# Side-chain replacements in a minibinder against Nnr

The surface covered by the binder combined an exposed β-strand edge with neighbouring loops and helices bearing both nonpolar and charged side chains. It belonged to the YjeF C-terminal domain of the bifunctional NAD(P)H-hydrate repair enzyme Nnr from *Thermanaerovibrio acidaminovorans*.

Target sequence: GYEDLSHMRLPMWPGQNKSHRGMVAVLGGSGMFGGAPFLSAMGALCGGAGWVVCGVPSQWAPTYGHLVPESMVLPLPSDGRGDLTSEAWDVIASSYGDRIRCLVLGPGMGRGEGASSLVRRVLSSWDGPLVLDADGLRILADTGLPREARCSLWITPHEGEAACLLGTSSRWVVENRRDAAEALASRFGGVVLKGRNSVVMRGEALSVVCAGHPNLSVPGSGDVLAGIIGASIARMGDVEEAVCLAVILHGVAGERLASSGRADGILAREIAHQAALVLGGL

Starting 70-residue binder: MSERERRHARYLAQVARALRSAGLDPSDLVIESADGIVLRARIRIAGTTYSVLIIDLDDEVDYIRLEEER

Co-folded model of the target and the binder:
């Protein structure tokens, strides 16, 4: 039979039990991109997470920590440049490890040695669902998936990041989206290959999310999406349908903003807000 | 041609375009049922028949899921 995608109406609503929304942790940020993890936190909150912890470099926590007052901010070990280091994992794991239902890693974190070390540490040490995006994907491409990796990985590449991960050209990925997604899923687990018609794969079934609008091509849109995916997984469990729902919410948010006159010039936080409205009308 | 039939024809065209953008070449698309925002169809790709789940939130196709029939 088919996957129970109709659970967008029935079995997909575990959030109908308000006590089971779950915790999402977002790890990211750097001096230049300190706001990015908070866009993911906003996406997670708007996607219905019960709690969001934003783990950011301690140096920048006072500067950016109030951007999303509904999130909890955890200052984490950072180096002299203000970038996260692998010791950040020790802090978040000891503080919240047993409570985190989904980890989001990568938004705005940079690609220095500290960030690279942290990504490898998380891949080796975390045994739950992980959404890896942005700089985290570039680090994954450079270092590969550790043999001892225990996490349930979801990667969210656009075509350029996918090409990097596969060791091929962006043109090949654009021309062979199904085959690219299948190759990525085979190597890394779950994939959201972003684009006009995003391809979602983890198993044998092919999902295509057709929802979307060009107004989604703005800075931070991917950070918001990573957060929505994290929330959907935290609420519904680590299943492909949770990820597909998140991608649908993000895409439809863009369409509805366009229909209300916002075909251009939207901010990433507006996508998060609109996604909450889409979710509430399901 | 009825309004329902025109809508379903438009949806099948949308499904075909989306699958072609992913590198597939569908044929023989038929909607088998519709219930609210959920439509179910069958298609053929390279001689293989697939079950298709289609989600329609705002009177257009937003989501497609293919599973090979066995």
């Amino acid at each position: 039979g088919y996957e129970d995608l109709s659970h967008m109406r029935l079995p997909m609503w575990p959030g109908q039990n308000k006590s089971h929304r779950g915790m999402v942790a977002v790890l990211g940020g750097s001096g230049m991109f300190g706001g990015a993890p908070f866009l993911s936190a906003m996406g997670a909150l708007c996607g219905g997470a019960g709690w969001v912890v934003c783990g950011v470099p301690s140096q920048w926590a006072p500067t950016y920590g109030h951007l999303v007052p509904e999130s909890m901010v955890l200052p984490l070990p950072s180096d002299g440049r203000g970038d996260l280091t692998s010791e950040a994992w020790d802090v978040i794991a000891s503080s919240y490890g047993d409570r985190i239902r989904c980890l989001v890693l990568g938004p705005g974190m940079g690609r220095g040695e500290g960030a690279s070390s942290l990504v490898r540490r998380v891949l080796s040490s975390w045994d739950g669902p992980l959404v890896l995006d942005a700089d985290g994907l570039r680090i994954l491409a450079d270092t590969g998936l550790p043999r001892e990796a225990r996490c349930s990985l979801w990667i969210t590449p656009h075509e350029g990041e996918a090409a990097c991960l596969l060791g091929t050209s962006s043109r090949w990925v654009v021309e062979n989206r199904r085959d690219a997604a299948e190759a990525l899923a085979s190597r890394f687990g779950g994939v959201v290959l972003k684009g006009r018609n995003s391809v979602v794969m983890r198993g044998e079934a092919l999902s295509v999310v057709c929802a979307g609008h060009p107004n989604l091509s703005v800075p931070g849109s991917g950070d918001v999406l990573a957060g929505i995916i994290g929330a959907s997984i935290a609420r519904m469990g680590d299943v492909e349908e949770a990820v597909c729902l998140a991608v649908i919410l993000h895409g439809v948010a863009g369409e509805r903003l366009a229909s209300s006159g916002r075909a251009d010039g939207i901010l990433a936080r507006e996508i998060a807000h609109q996604a909450a409205l889409v979710l509430g009308g399901l | 041609m009825s309004e329902r039939e025109r809508r379903h024809a438009r949806y099948l065209a949308q499904v075909a375009r989306a699958l072609r953008s992913a590198g597939l070449d569908p044929s023989d698309l038929v909607i088998e049922s519709a219930d609210g925002i959920v439509l179910r169809a069958r298609i053929r790709i390279a001689g293989t028949t697939y079950s298709v789940l289609i989600i329609d939130l705002d009177d257009e196709v937003d989501y497609i899921r293919l599973e090979e029939e066995r």

The binder's fourth strand paired with the target's backbone between L206 and A211, while its first helix reached target R178 and N197. All structures and binding changes were computed predictions, not measurements. Each mutant was compared with the parent sequence, meaning the best design up to that point.

## R65S

With R65S applied, predicted binding was greatly reduced. On the fourth strand, R65 had only grazed target A205, L206, S207 and E240, and serine still brushed L206 and S207. Losing a positive charge near E240 may have mattered, but such light contacts hardly explained so large a drop.

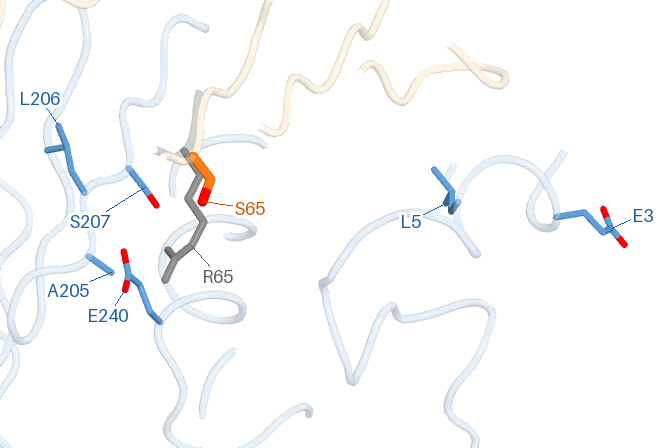
R65S near target L206, S207 and E240, with the old side chain gray, the new one orange and target residues blue. These views use one predicted model apiece and draw its polar contacts as dashes; only those that persist from model to model count as bonds in the text.

## D62P

The modelled interface after D62P was far less stable. Binder D62 had made backbone hydrogen bonds with target C210 and A211, whereas the mutant could not be placed reliably. Proline lacks an amide hydrogen and restricts the backbone, so it probably disrupted strand pairing.

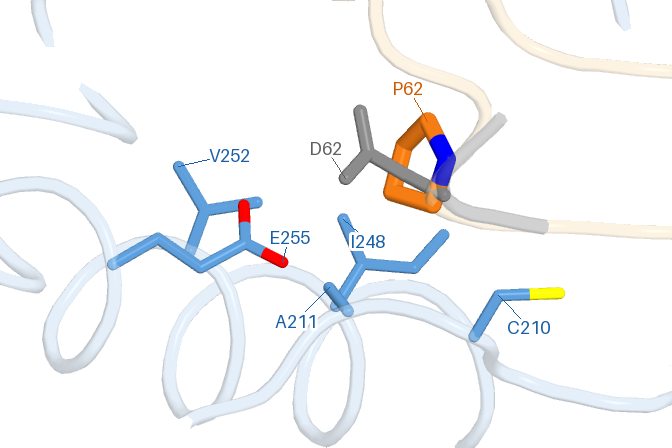
D62P beside target C210, A211 and E255.

## R40I and D62M

Carrying R40I and D62M, the predicted complex appeared less stable than that of the parent sequence. M62 kept the backbone bonds and lay against target A211 and E255, without aspartate's negative charge. Binder position 40, previously without a lasting contact, met target L5. The binder also shifted and added nonpolar contacts, leaving the loss unexplained.

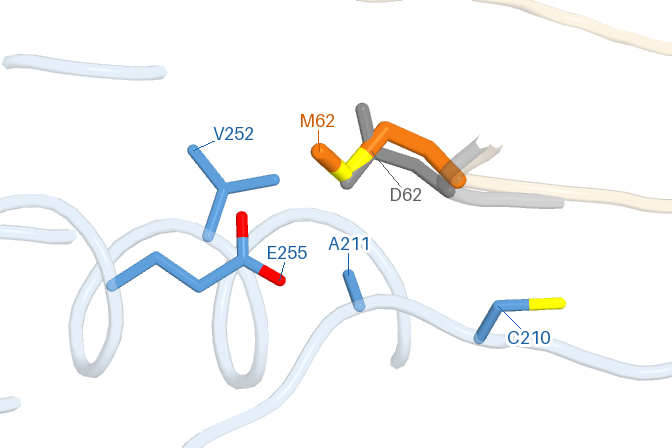
D62M beside target A211, V252 and E255.

## D62I

When it came to D62I, predicted binding got better. Isoleucine preserved the backbone bonds and the contact with target A211, while binder L57 gained target V252. Removing a negative charge beside target E255 probably helped, and β-branched isoleucine may have suited the strand better than methionine. This mutant became the parent sequence.

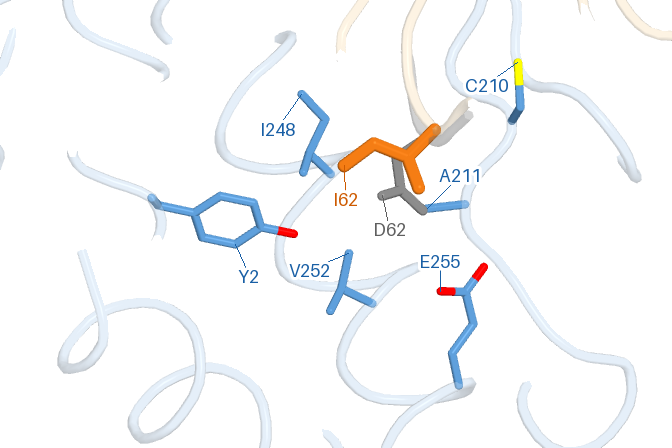
D62I among target C210, A211, V252 and E255.

## A18L and L66F

With A18L and L66F applied, binding was expected to be much weaker. F66 kept leucine's backbone bond and packing with target L206. In the helix, A18 had only skimmed the target; L18 pressed against target N197, and binder S21 and A22 lost their hydrogen bonds to target N197 and R178. This suggested crowding at the helix, although neither replacement was tested alone.

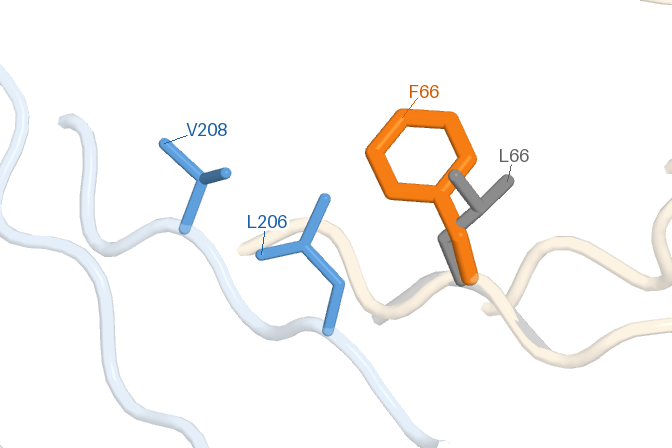
L66F beside target L206 and V208.

## I55L and V61H

The interface after I55L and V61H was computed to be far less stable. Binder I55, on the third strand, had rested on target L5, and V61 had grazed target C210. No dependable arrangement emerged for the mutant. Both replacements removed β-branched residues, which possibly weakened the binder's sheet.

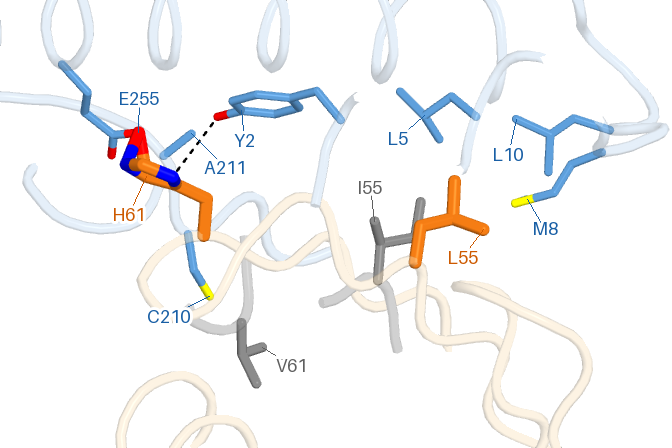
I55L and V61H with target L5, M8 and C210.

## L53Y and I55K

Carrying L53Y and I55K, the modelled complex appeared much less stable than the parent's. Neither leucine nor tyrosine at third-strand position 53 held a lasting target contact. K55 gave up target L5, and binder Y63 lost target V209. The lost nonpolar packing may have outweighed gains such as a salt bridge from binder R65 to target E240.

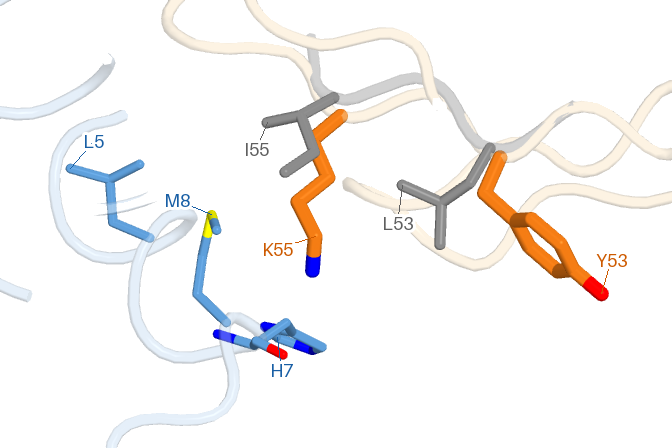
L53Y and I55K near target L5, H7 and M8.

## Y63L and I64A

As for Y63L and I64A, predicted binding got far worse. Midway along the pairing strand, Y63 had hydrogen-bonded to target S207 and nestled against S207, V209, C244 and I248; leucine retained only V209. A64 kept its backbone bond to target V208 but no longer reached C210. The smaller side chains probably left this surface poorly filled.

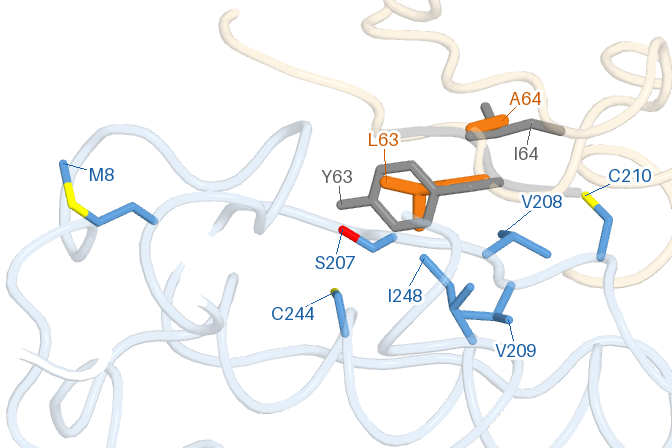
Y63L and I64A against target S207, V209, C210, C244 and I248.

## A22V and D35H

With A22V and D35H applied, predicted binding was enhanced. Helix position 22 exchanged a backbone bond with target R178 for packing against target V208. On the first strand, D35 had brushed target D4, while histidine made no persistent contact. Added nonpolar burial, relief of charge repulsion, or both could have contributed. Both replacements were carried forward.

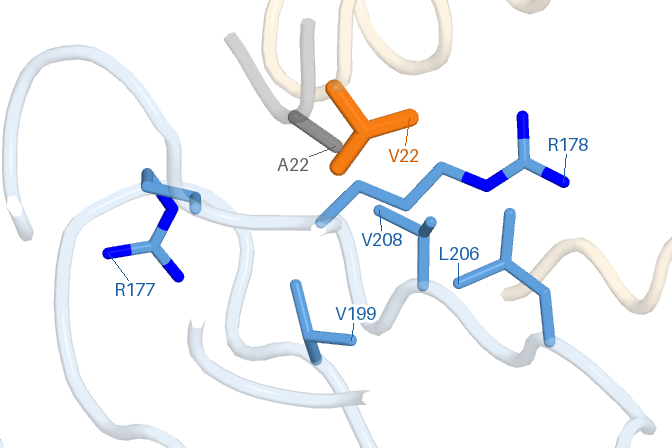
A22V among target R178, V199 and V208.

## A18M and Y63R

The predicted interface after A18M and Y63R was far less stable. M18 added target V208 to alanine's contact with C210, and the binder moved. R63 still hydrogen-bonded to target S207 and touched C244, but lost V209 and I248. A flexible, charged side chain was plausibly a poor substitute for a ring on this largely nonpolar patch.

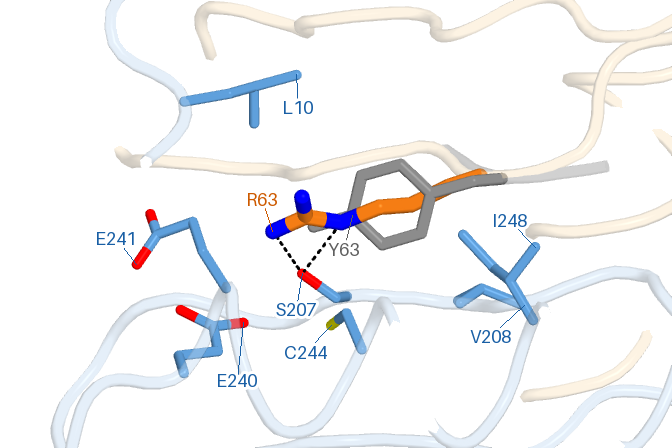
Y63R near target S207, C244 and I248.

## V61I and L66W

Carrying V61I and L66W, the computed complex appeared much less stable than the parent's. Both fourth-strand positions behaved as before: I61 grazed target C210, and W66 kept the backbone bond and packing with target L206. Binder I62 lost target V252, but other contacts formed, so the cause remained unclear.

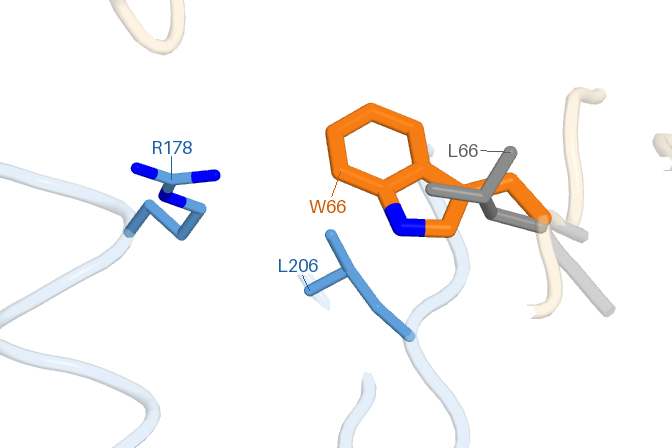
L66W beside target R178 and L206.

## I37N and L66F

When it came to I37N and L66F, modelled binding improved. In a binder loop, I37 had scarcely reached target L282; asparagine instead hydrogen-bonded to the backbone of target S6 and R9. F66 retained the contacts with target L206. The binder shifted, bringing I55 onto target P11 and L57 onto target M8, and restoring position 22's bond to target R178. The new loop bonds offered a likely explanation, though I37N was never tested alone. Both replacements entered the parent sequence.

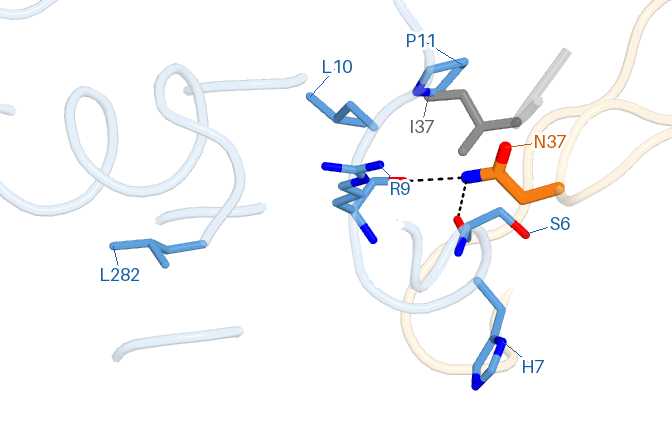
I37N with target S6, R9 and L282.

## I55W and I64Y

With I55W and I64Y applied, expected binding fell sharply. Binder I55 had lain against target P11 and W13, while I64 had paired with target V208 and touched C210. The mutant's placement was uncertain; the large rings may not have fitted where isoleucines had.

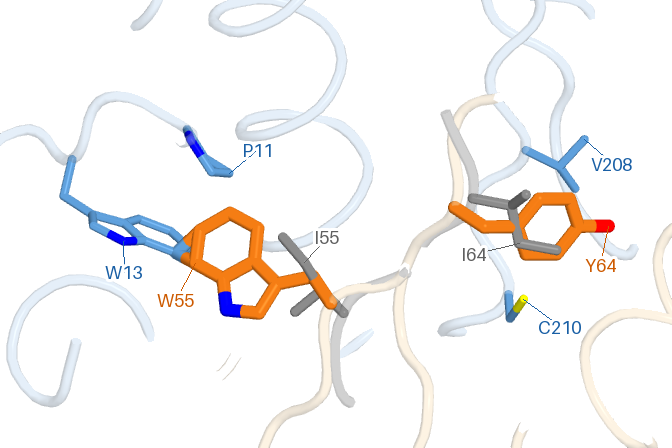
I55W and I64Y with target P11, W13, V208 and C210.

## V22A and N37K

The interface after V22A and N37K was predicted to be less stable. A22 kept the backbone bond to target R178 but lost valine's packing against V199 and V208. K37 touched target D4 instead of bonding to S6 and R9, and the binder shifted. Either loss could have loosened the interface.

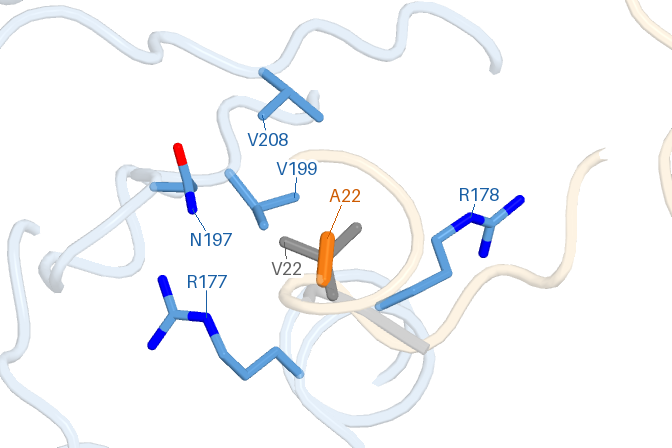
V22A near target R178, V199 and V208.

## Y63I and R65W

Carrying Y63I and R65W, the modelled complex appeared far less stable than the parent's. Binder Y63 had by then added target W13 to its contacts, and R65 had formed a salt bridge with target E241. No reliable binding geometry was found, perhaps because the new side chains could reproduce neither tyrosine's reach nor arginine's charge.

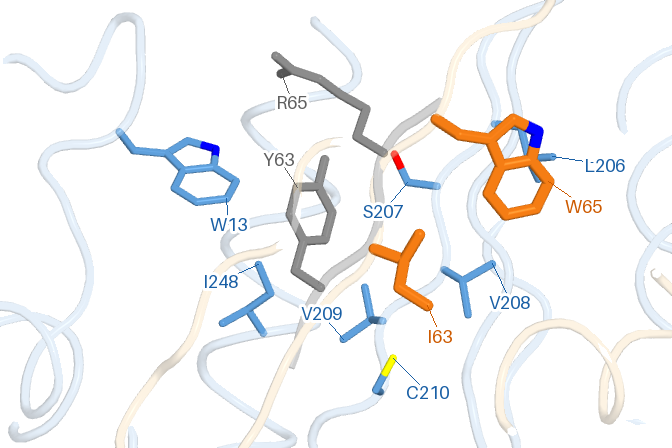
Y63I and R65W laid onto the parent's pose, near target W13, S207, V209 and I248.

## I55E and R65F

As for I55E and R65F, computed binding got much worse. E55 left target P11 and W13 for M8 and R9, bonding to the latter's backbone. F65 touched target R9 and A205 but could not bridge to E241. The binder moved, and its helix lost the hydrogen bonds to target N197 and R178. The new contacts apparently failed to compensate.

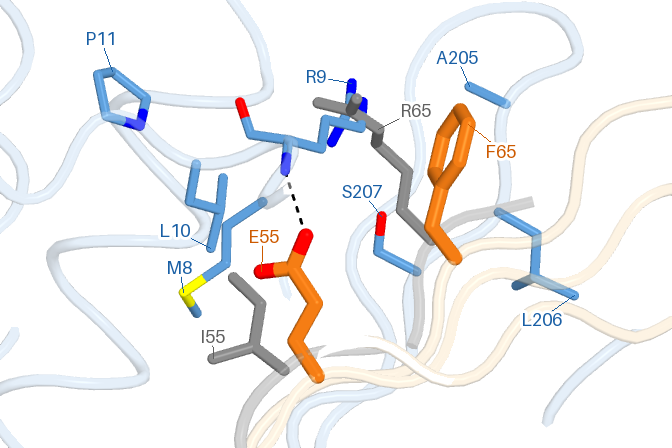
I55E and R65F with target M8, R9, P11 and A205.

## The best design and what the target favored

The best design carried A22V, D35H, I37N, D62I and L66F. Its interface was modelled with confidence, and its predicted binding was far better than that of the starting binder.

Final sequence: MSERERRHARYLAQVARALRSVGLDPSDLVIESAHGNVLRARIRIAGTTYSVLIIDLDDEVIYIRFEEER

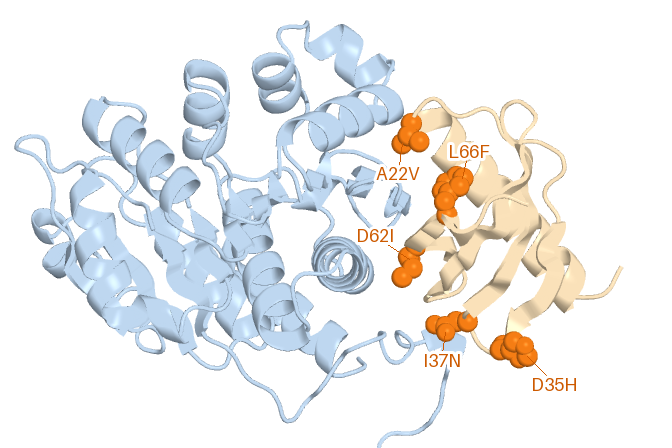
The final complex, with the target pale blue, the binder pale orange and side chains differing from the start as orange spheres.

The predictions favored a binder strand that paired with the target's exposed edge through positions 62, 64 and 66. Along it, they preferred isoleucine at 62 and 64, tyrosine at 63 for both packing and hydrogen bonding, and arginine at 65 near the target's glutamates. Position 66 accommodated leucine or phenylalanine.

Around that strand, the favored binder placed nonpolar V22 against target V199 and V208, I55 against target P11 and W13, and L57 against target M8, L10 and V252. Binder S21 and N37 supplied hydrogen bonds, and D58 a salt bridge to target R256.

The clearest things to avoid were proline or aspartate at 62 and serine at 65. With less certainty, because the replacements came in pairs, the predictions also disfavored extra bulk at 18, tryptophan at 66, and the tested departures from I55, V61, Y63 and I64.